Side-chain preferences of an antibody Fv against Dictyostelium Vps25

The surface this antibody covers on Dictyostelium discoideum vacuolar protein-sorting-associated protein 25 (Vps25) is mostly helical, with some loop residues alongside. It mixes prolines and hydrophobic side chains with lysines, glutamines and an aspartate.

Target sequence: MSNQVFQFPPYYHKEPFFTIQPILNTRKKQFQMWQDLILQYCRYYKIYELDINESIKSNSVLFNNEKINRKLSREALKSIIDDIIENGFAEWVDKEKEKEKEKDKDNNNNNRVLIMWRKPDEWASLIYKWVADCGLLNTVLTVWEIQNGDDSKKQEFHQLNTTILMKSLKVLEKQSKCQTFSQDENVGVKFFSI

Starting Fv: VH: QVQLQESGPGLVKPSETLSLTCTVSGGSISWMHWTWIRQPPGKGLEWIGNIYYQGETEYNPSLKSRATISVDTSKNQFSLKLSSVTAADTAVYYCAREELYYNPYEQSEAFDIWGQGTLVTVSS VL: AIQMTQSPSSLSASVGDRVTITCRASQGIRNWLGWYQQKPGKAPKLLIYAASSLQSGVPSRFAGRGSGTDFTLTISSLQPEDFATYYCLQDYNYPVTFGQGTKVEIK

Modelled complex:
Amino acid sequence: MSNQVFQFPPYYHKEPFFTIQPILNTRKKQFQMWQDLILQYCRYYKIYELDINESIKSNSVLFNNEKINRKLSREALKSIIDDIIENGFAEWVDKEKEKEKEKDKDNNNNNRVLIMWRKPDEWASLIYKWVADCGLLNTVLTVWEIQNGDDSKKQEFHQLNTTILMKSLKVLEKQSKCQTFSQDENVGVKFFSI
Amino acid sequence: QVQLQESGPGLVKPSETLSLTCTVSGGSISWMHWTWIRQPPGKGLEWIGNIYYQGETEYNPSLKSRATISVDTSKNQFSLKLSSVTAADTAVYYCAREELYYNPYEQSEAFDIWGQGTLVTVSS
Amino acid sequence: AIQMTQSPSSLSASVGDRVTITCRASQGIRNWLGWYQQKPGKAPKLLIYAASSLQSGVPSRFAGRGSGTDFTLTISSLQPEDFATYYCLQDYNYPVTFGQGTKVEIK
């Protein structure tokens, strides 16, 4: 167990960083800095999903600096997350929920966000390069082997979130670099030379 | 202690590109905004633009068409290129660090650390 | 762009004098103003940030006041090392702009 902890940037210790800035140019800079912090923190701890309500209720250290007694409000955090989604580094987990099912809305939990410090096309490139470098083109791998196999242990995509991995494989399928298929309850993938 | 040092050619011909590099030592370039400012001899200061260490930039509109600021985090450096220079671009060029300051509710910024400056002369 | 106008352009003073320099912004900038000191051949040095807050390591004889459009820098008892050119700067809106400078000379 590592004793290493994420090293927060100097601006995390500045009180105004936790208050949405009224001047547009400064707010753009503030949101850029929040995006950078969130993505690097999540990358450090391999956090692929954030729950906004839980983060606020638990006083998550990412959004609550106890040393200076400052934390993001729920509204500020939602605004920052919306900006990250607009920039393509996050998306709502419930994006694919069923059409017009009001029962799904009963929990009112449209607050989970998928964090993609690498976008699916970047993950796709890393995975394809690894497959090629390991001599695994034109063979079949399971999704599990890519995520959890011994051969991927040193790769950043080791233990990658399954939703992000499937999105990345779809990028490769559109490029004719792989094809996915189901067999029983498993998903297999064959990678092609191009 | 963080220190900044400008480097680059001191003489540039008209119509060519001025190219300068600022090296950051005693601290990390990461997480900060970095700035270029110039001063013609005997004149006042002019802000050229800044860069966030991940690449996002802002430029003075008067120079935006000719100025490019870039960063190389692996070398702990950031750079300025200014194209199509004329004698009016003769100046001492400074790099500087933007530091965040505050009152209880608002963020303020200032340039807390400066390089020593390098004179660039544009001459035939 | 927000124009910053300093007054006077230069002044002469003796060691021990009280010196006041003014800076006016062409529009309101709240307290988003800094004061910088520059000696010949040297880079500017930050004295005051946020209009009135003293930078670490700067002597307490320097004081900044003002908000909105009108700002002052006061040196309460001028010392030999204070003969320099002083600049105000606004960072309220891009582009960042400086006053034209005030040169403080030995009488």

Every structure and binding outcome here is computed, not measured. Numbering runs sequentially along each chain rather than following an antibody scheme. Binder residues are labelled heavy or light, and all others belong to the target. Each step modifies the template, meaning the best design so far, and is compared with it.

1. The heavy E106K substitution is predicted to reduce affinity sharply. In CDR-H3, heavy Glu106 only grazes Pro16 and Gln21, yet with lysine there the binder has no reliable bound pose. Charge reversal may be costly on a surface presenting Lys14 and Lys29, but the direct contacts do not explain so large a loss. The template is unchanged.

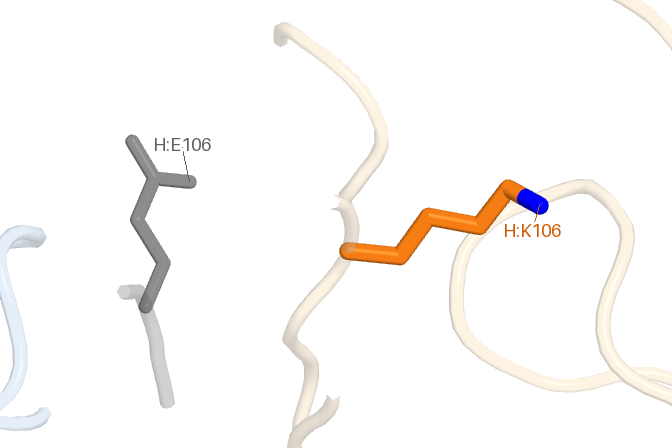
Heavy E106K, with the old binder laid onto the new pose, the old side chain gray and the new one orange; target residues, otherwise blue, are too distant to draw. The close-ups each come from a single predicted structure, whose polar contacts are dashed; the text counts only contacts that most of the models share.

2. Carrying heavy E56S and E106S, the binder forms a modelled interaction weaker than the template's. In CDR-H2, heavy Glu56 rests against Gln32, whereas the shorter serine hydrogen-bonds to it. Heavy Ser106 makes no lasting target contact. Elsewhere, Met33 trades heavy His33 for heavy Leu100, heavy Gln107 gains a hydrogen bond to Thr26, and light Arg30 meets Ile23. These gains apparently fall short of the losses, and neither serine is kept.

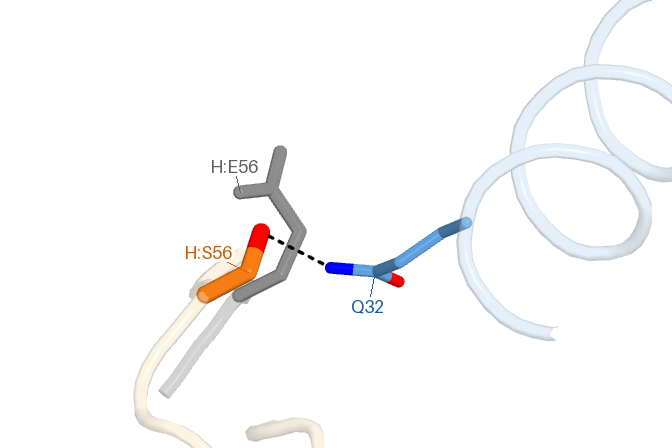
Heavy E56S with target Gln32.

3. Heavy N50Y and E106G are modelled together, and they appear to enhance binding. Heavy Asn50 in CDR-H2 hardly reaches Lys29, while tyrosine packs against it, a good match between an aromatic ring and lysine's long aliphatic stem. Heavy Gly106 only skims Pro16, Gln21 and Pro22, though it may let the loop bend more freely. Light Trp32 also shifts from Thr26 to Ile23. The credit cannot be divided, and both substitutions enter the template.

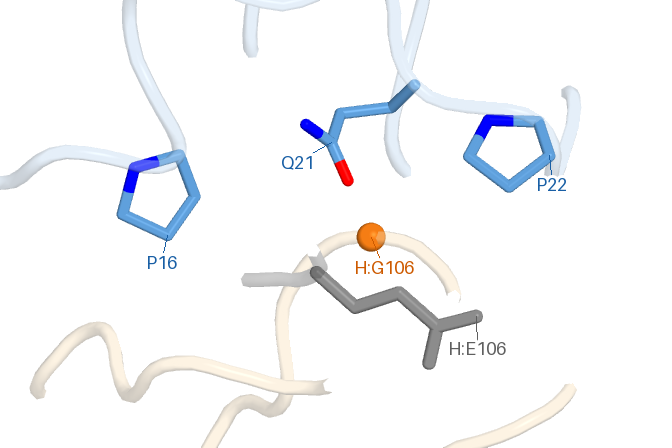
Heavy E106G with target Pro16, Gln21 and Pro22.

4. Heavy M32E is expected to lower affinity severely. Heavy Met32 in CDR-H1 makes only a glancing contact with Pro10, but the glutamate variant yields no convincing complex. That contact seems too small to account for it. Perhaps methionine supports the loop carrying heavy Trp31 and His33 in a way a charged group cannot. Methionine stays.

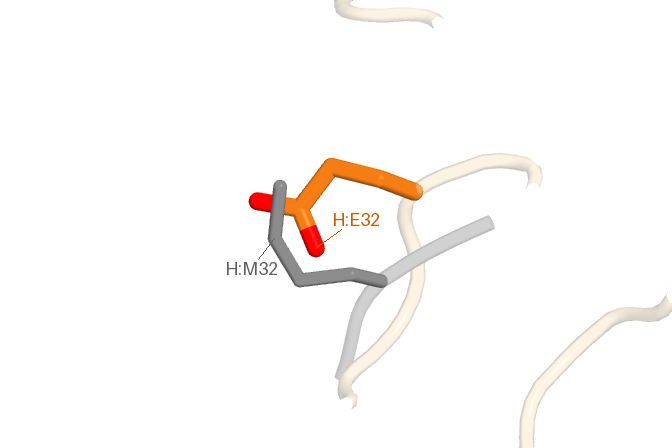
Heavy M32E, with the old binder laid onto the new pose and no target residue near enough to draw.

5. The binder is changed by heavy Y52H, and the prediction is a major impairment of binding. Heavy Tyr52 in CDR-H2 hydrogen-bonds to Tyr11 and Asp36 while lying against both and against Met33. With histidine, the binding mode becomes uncertain. The smaller ring probably cannot supply both the hydroxyl's reach and the packing surface, so the template keeps tyrosine.

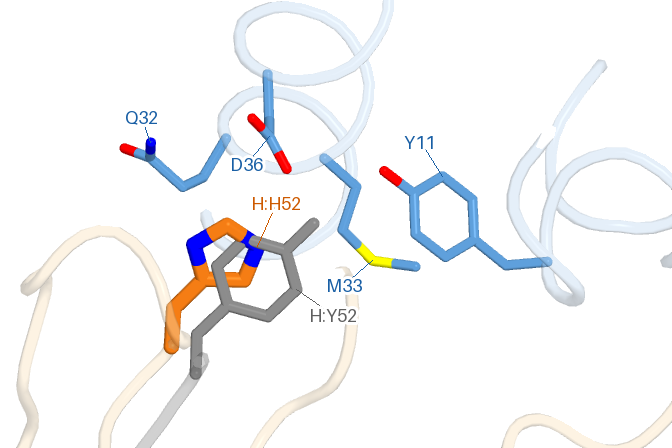
Heavy Y52H with target Tyr11, Gln32, Met33 and Asp36.

6. The computed consequence of heavy L100V is preserved binding. Heavy Leu100 in CDR-H3 sits loosely near Tyr11, Lys14 and Met33, and valine settles against Lys14. The closer contact may just offset the smaller hydrophobic surface. The template remains as it is.

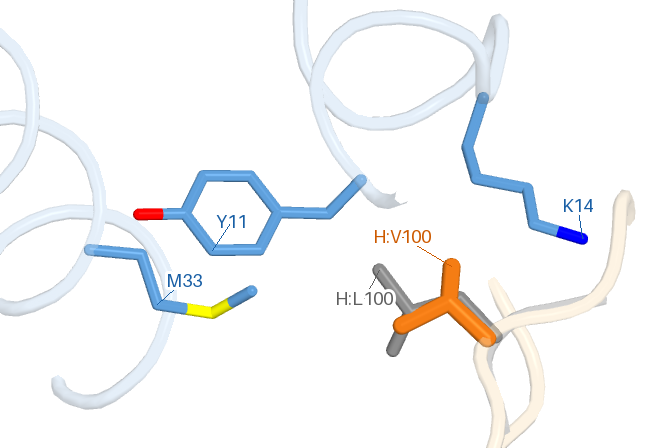
Heavy L100V with target Tyr11, Lys14 and Met33.

7. The heavy L100I substitution enhances predicted affinity. In place of leucine's marginal contacts, isoleucine packs against both Lys14 and Pro16. It branches at the beta carbon, as valine does, but has one more carbon, which suggests that shape and reach both matter here. Heavy Ile100 is carried forward.

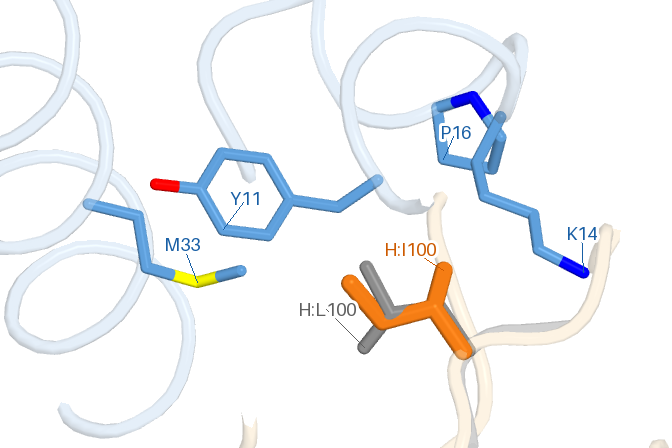
Heavy L100I with target Tyr11, Lys14, Pro16 and Met33.

8. With heavy Q54R and G106W, the predicted interaction is slightly weaker than the template's. In CDR-H2, the hydrogen bond from heavy Gln54 to Asp36 becomes an arginine salt bridge, and heavy Trp106 covers Gln21 and Pro22, which glycine only brushes. Heavy Tyr102 gains contact with Glu15, but heavy Ile100 leaves Lys14 and light Tyr94 loses its hydrogen bond to Lys29. The added bulk may unsettle other parts of the interface. The pair is dropped.

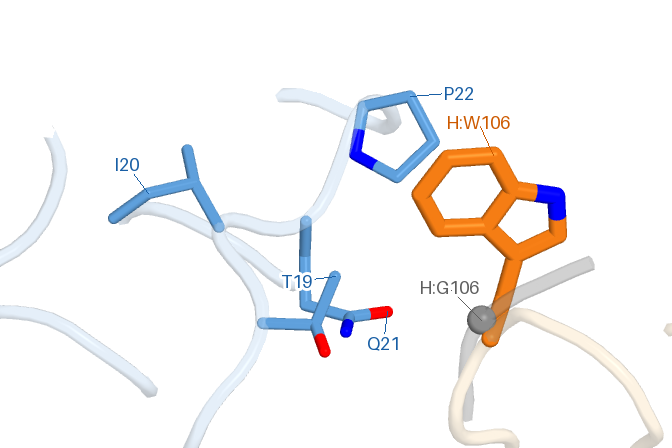
Heavy G106W with target Thr19, Ile20, Gln21 and Pro22.

9. Modelled here are heavy Y53L and Q54G, which appear to impair binding greatly. Both original CDR-H2 residues touch and hydrogen-bond to Asp36, and heavy Tyr53 also bonds to Gln40. The variant cannot be placed on the target with confidence. Neither new residue offers a side-chain hydrogen bond, a likely cause, though their separate costs are unknown. The template stands.

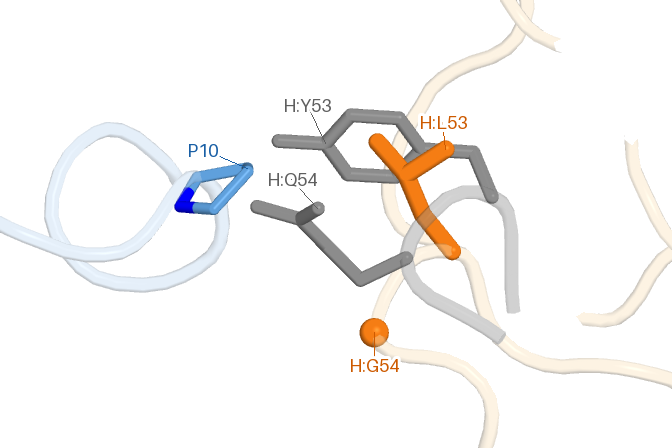
Heavy Y53L and Q54G with target Pro10, the old binder laid onto the new pose.

10. Light W32Y is expected to leave affinity intact. Tryptophan and tyrosine at this CDR-L1 position both lean on Ile23, so either aromatic face seems sufficient for that hydrophobic side chain. The template retains tryptophan.

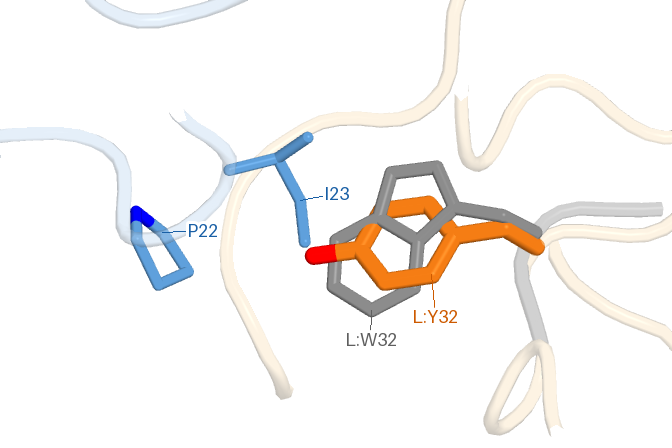
Light W32Y with target Pro22 and Ile23.

11. The binder receives heavy Q54K and light V96W, and what follows is stronger predicted binding. Heavy Lys54 stays against Asp36 without glutamine's hydrogen bond. Its charge may complement the aspartate, although no salt bridge appears. In CDR-L3, light Val96 has no consistent target contact, while tryptophan just reaches Lys29 and might fill space between the antibody chains. The contacts do not settle which substitution helps, and both join the template.

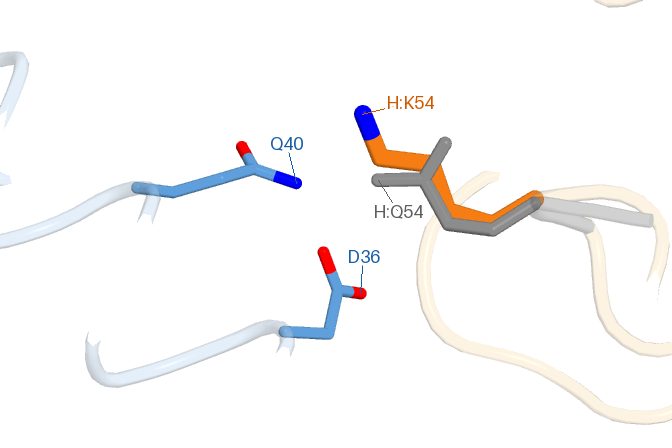
Heavy Q54K with target Asp36 and Gln40.

12. The modelled consequence of heavy W31Y with heavy Y105V is weakened binding. Heavy Trp31 in CDR-H1 spreads across Phe6, Pro9, Pro10, Tyr11, Asp36, Leu37 and Gln40. Tyrosine adds a hydrogen bond to Gln40 but gives up Phe6, Pro10 and Leu37. Heavy Met32 also loses Pro10, and heavy Tyr52 loses its bond to Tyr11 and its packing with Asp36, though heavy Ile100 gains Met33. Heavy position 105 in CDR-H3 only grazes Pro22 with either residue, so lost hydrophobic coverage is the likelier explanation, but the step does not isolate it. Neither substitution is kept.

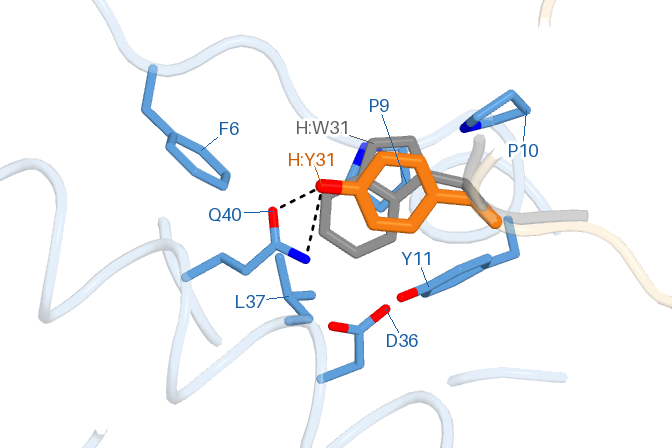
Heavy W31Y with target Phe6, Pro9, Pro10, Tyr11, Asp36, Leu37 and Gln40.

13. The heavy Y102W and light Y92V substitutions together are neutral for predicted affinity. In CDR-H3, heavy Trp102 rests on Pro16, which tyrosine scarcely reaches. In CDR-L3, light Val92 keeps tyrosine's contact with Ile23, but neighbouring light Asn93 loses its hydrogen bond to Asn25. Gain and loss may cancel, and the template does not change.

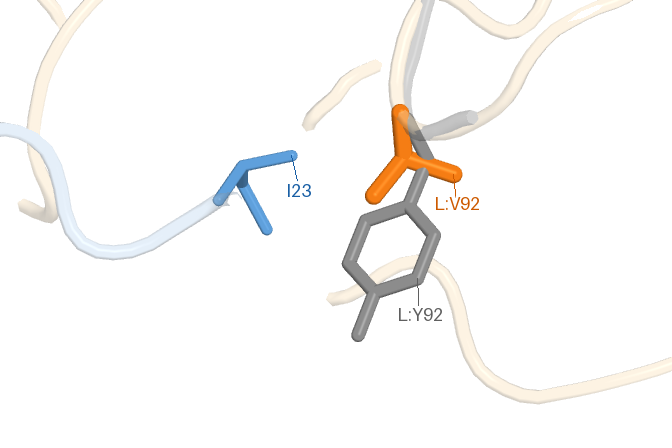
Light Y92V with target Ile23.

14. Carrying heavy I100E and Q107H, the binder forms a far weaker computed interaction than the template does. In CDR-H3, heavy His107 preserves glutamine's packing against Pro16, Gln21 and Thr26 and the backbone hydrogen bond to Gln21, adding a further bond to that residue. Heavy Glu100 forfeits isoleucine's fit against Lys14 and Pro16 and merely brushes Tyr11, Lys14 and Met33, with no salt bridge. Heavy Trp31 and Met32 also lose Pro10. A carboxylate in a largely nonpolar site is the more plausible cause, though neither substitution is tested alone. Both are discarded.

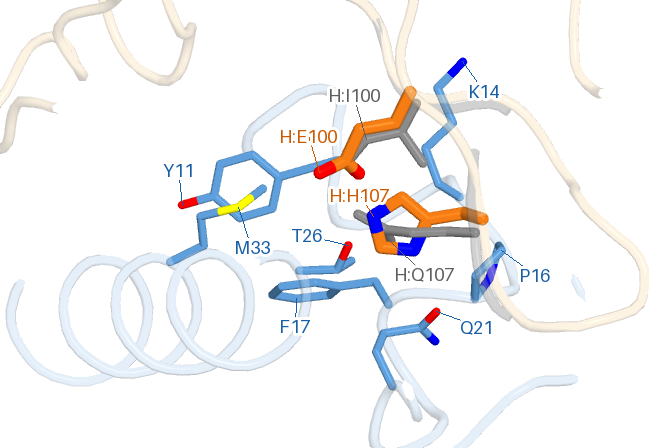
Heavy I100E and Q107H with target Tyr11, Lys14, Pro16, Phe17, Gln21, Thr26 and Met33.

The best design is the template from step 11, combining heavy N50Y, Q54K, L100I and E106G with light V96W. It is predicted to bind far better than the starting Fv, and its interface is modelled with confidence.

Final Fv: VH: QVQLQESGPGLVKPSETLSLTCTVSGGSISWMHWTWIRQPPGKGLEWIGYIYYKGETEYNPSLKSRATISVDTSKNQFSLKLSSVTAADTAVYYCAREEIYYNPYGQSEAFDIWGQGTLVTVSS VL: AIQMTQSPSSLSASVGDRVTITCRASQGIRNWLGWYQQKPGKAPKLLIYAASSLQSGVPSRFAGRGSGTDFTLTISSLQPEDFATYYCLQDYNYPWTFGQGTKVEIK

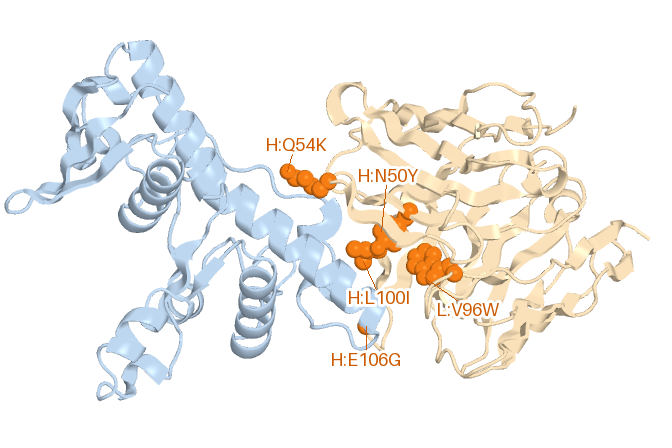
The whole final complex, with the target pale blue, the binder pale orange and side chains that differ from the start as orange spheres.

The predictions favor an interface led by heavy-chain aromatics. Heavy Trp31 covers the patch around Phe6, Pro10 and Leu37, while heavy Tyr52 and Tyr53 hydrogen-bond around Asp36. Target Lys29 is enclosed by heavy His33 and Tyr50, light Tyr94, and salt bridges from heavy Glu98 and Glu109, and target Lys14 pairs with heavy Glu99. Heavy position 100 does best with isoleucine against Lys14 and Pro16, and heavy Gln107 holds Gln21 through a backbone hydrogen bond. Heavy Tyr50 with Gly106, and heavy Lys54 with light Trp96, are supported only as pairs. The edge at Ile23 looks more tolerant, accepting tyrosine at light 32 and, alongside heavy Trp102, valine at light 92.

The predictions disfavor lysine at heavy 106, glutamate at heavy 32 and histidine at heavy 52. On the less certain evidence of paired substitutions, they also argue against an acid at heavy 100, a smaller ring at heavy 31, serines at heavy 56 and 106, and stripping the polar groups from heavy 53 and 54 together.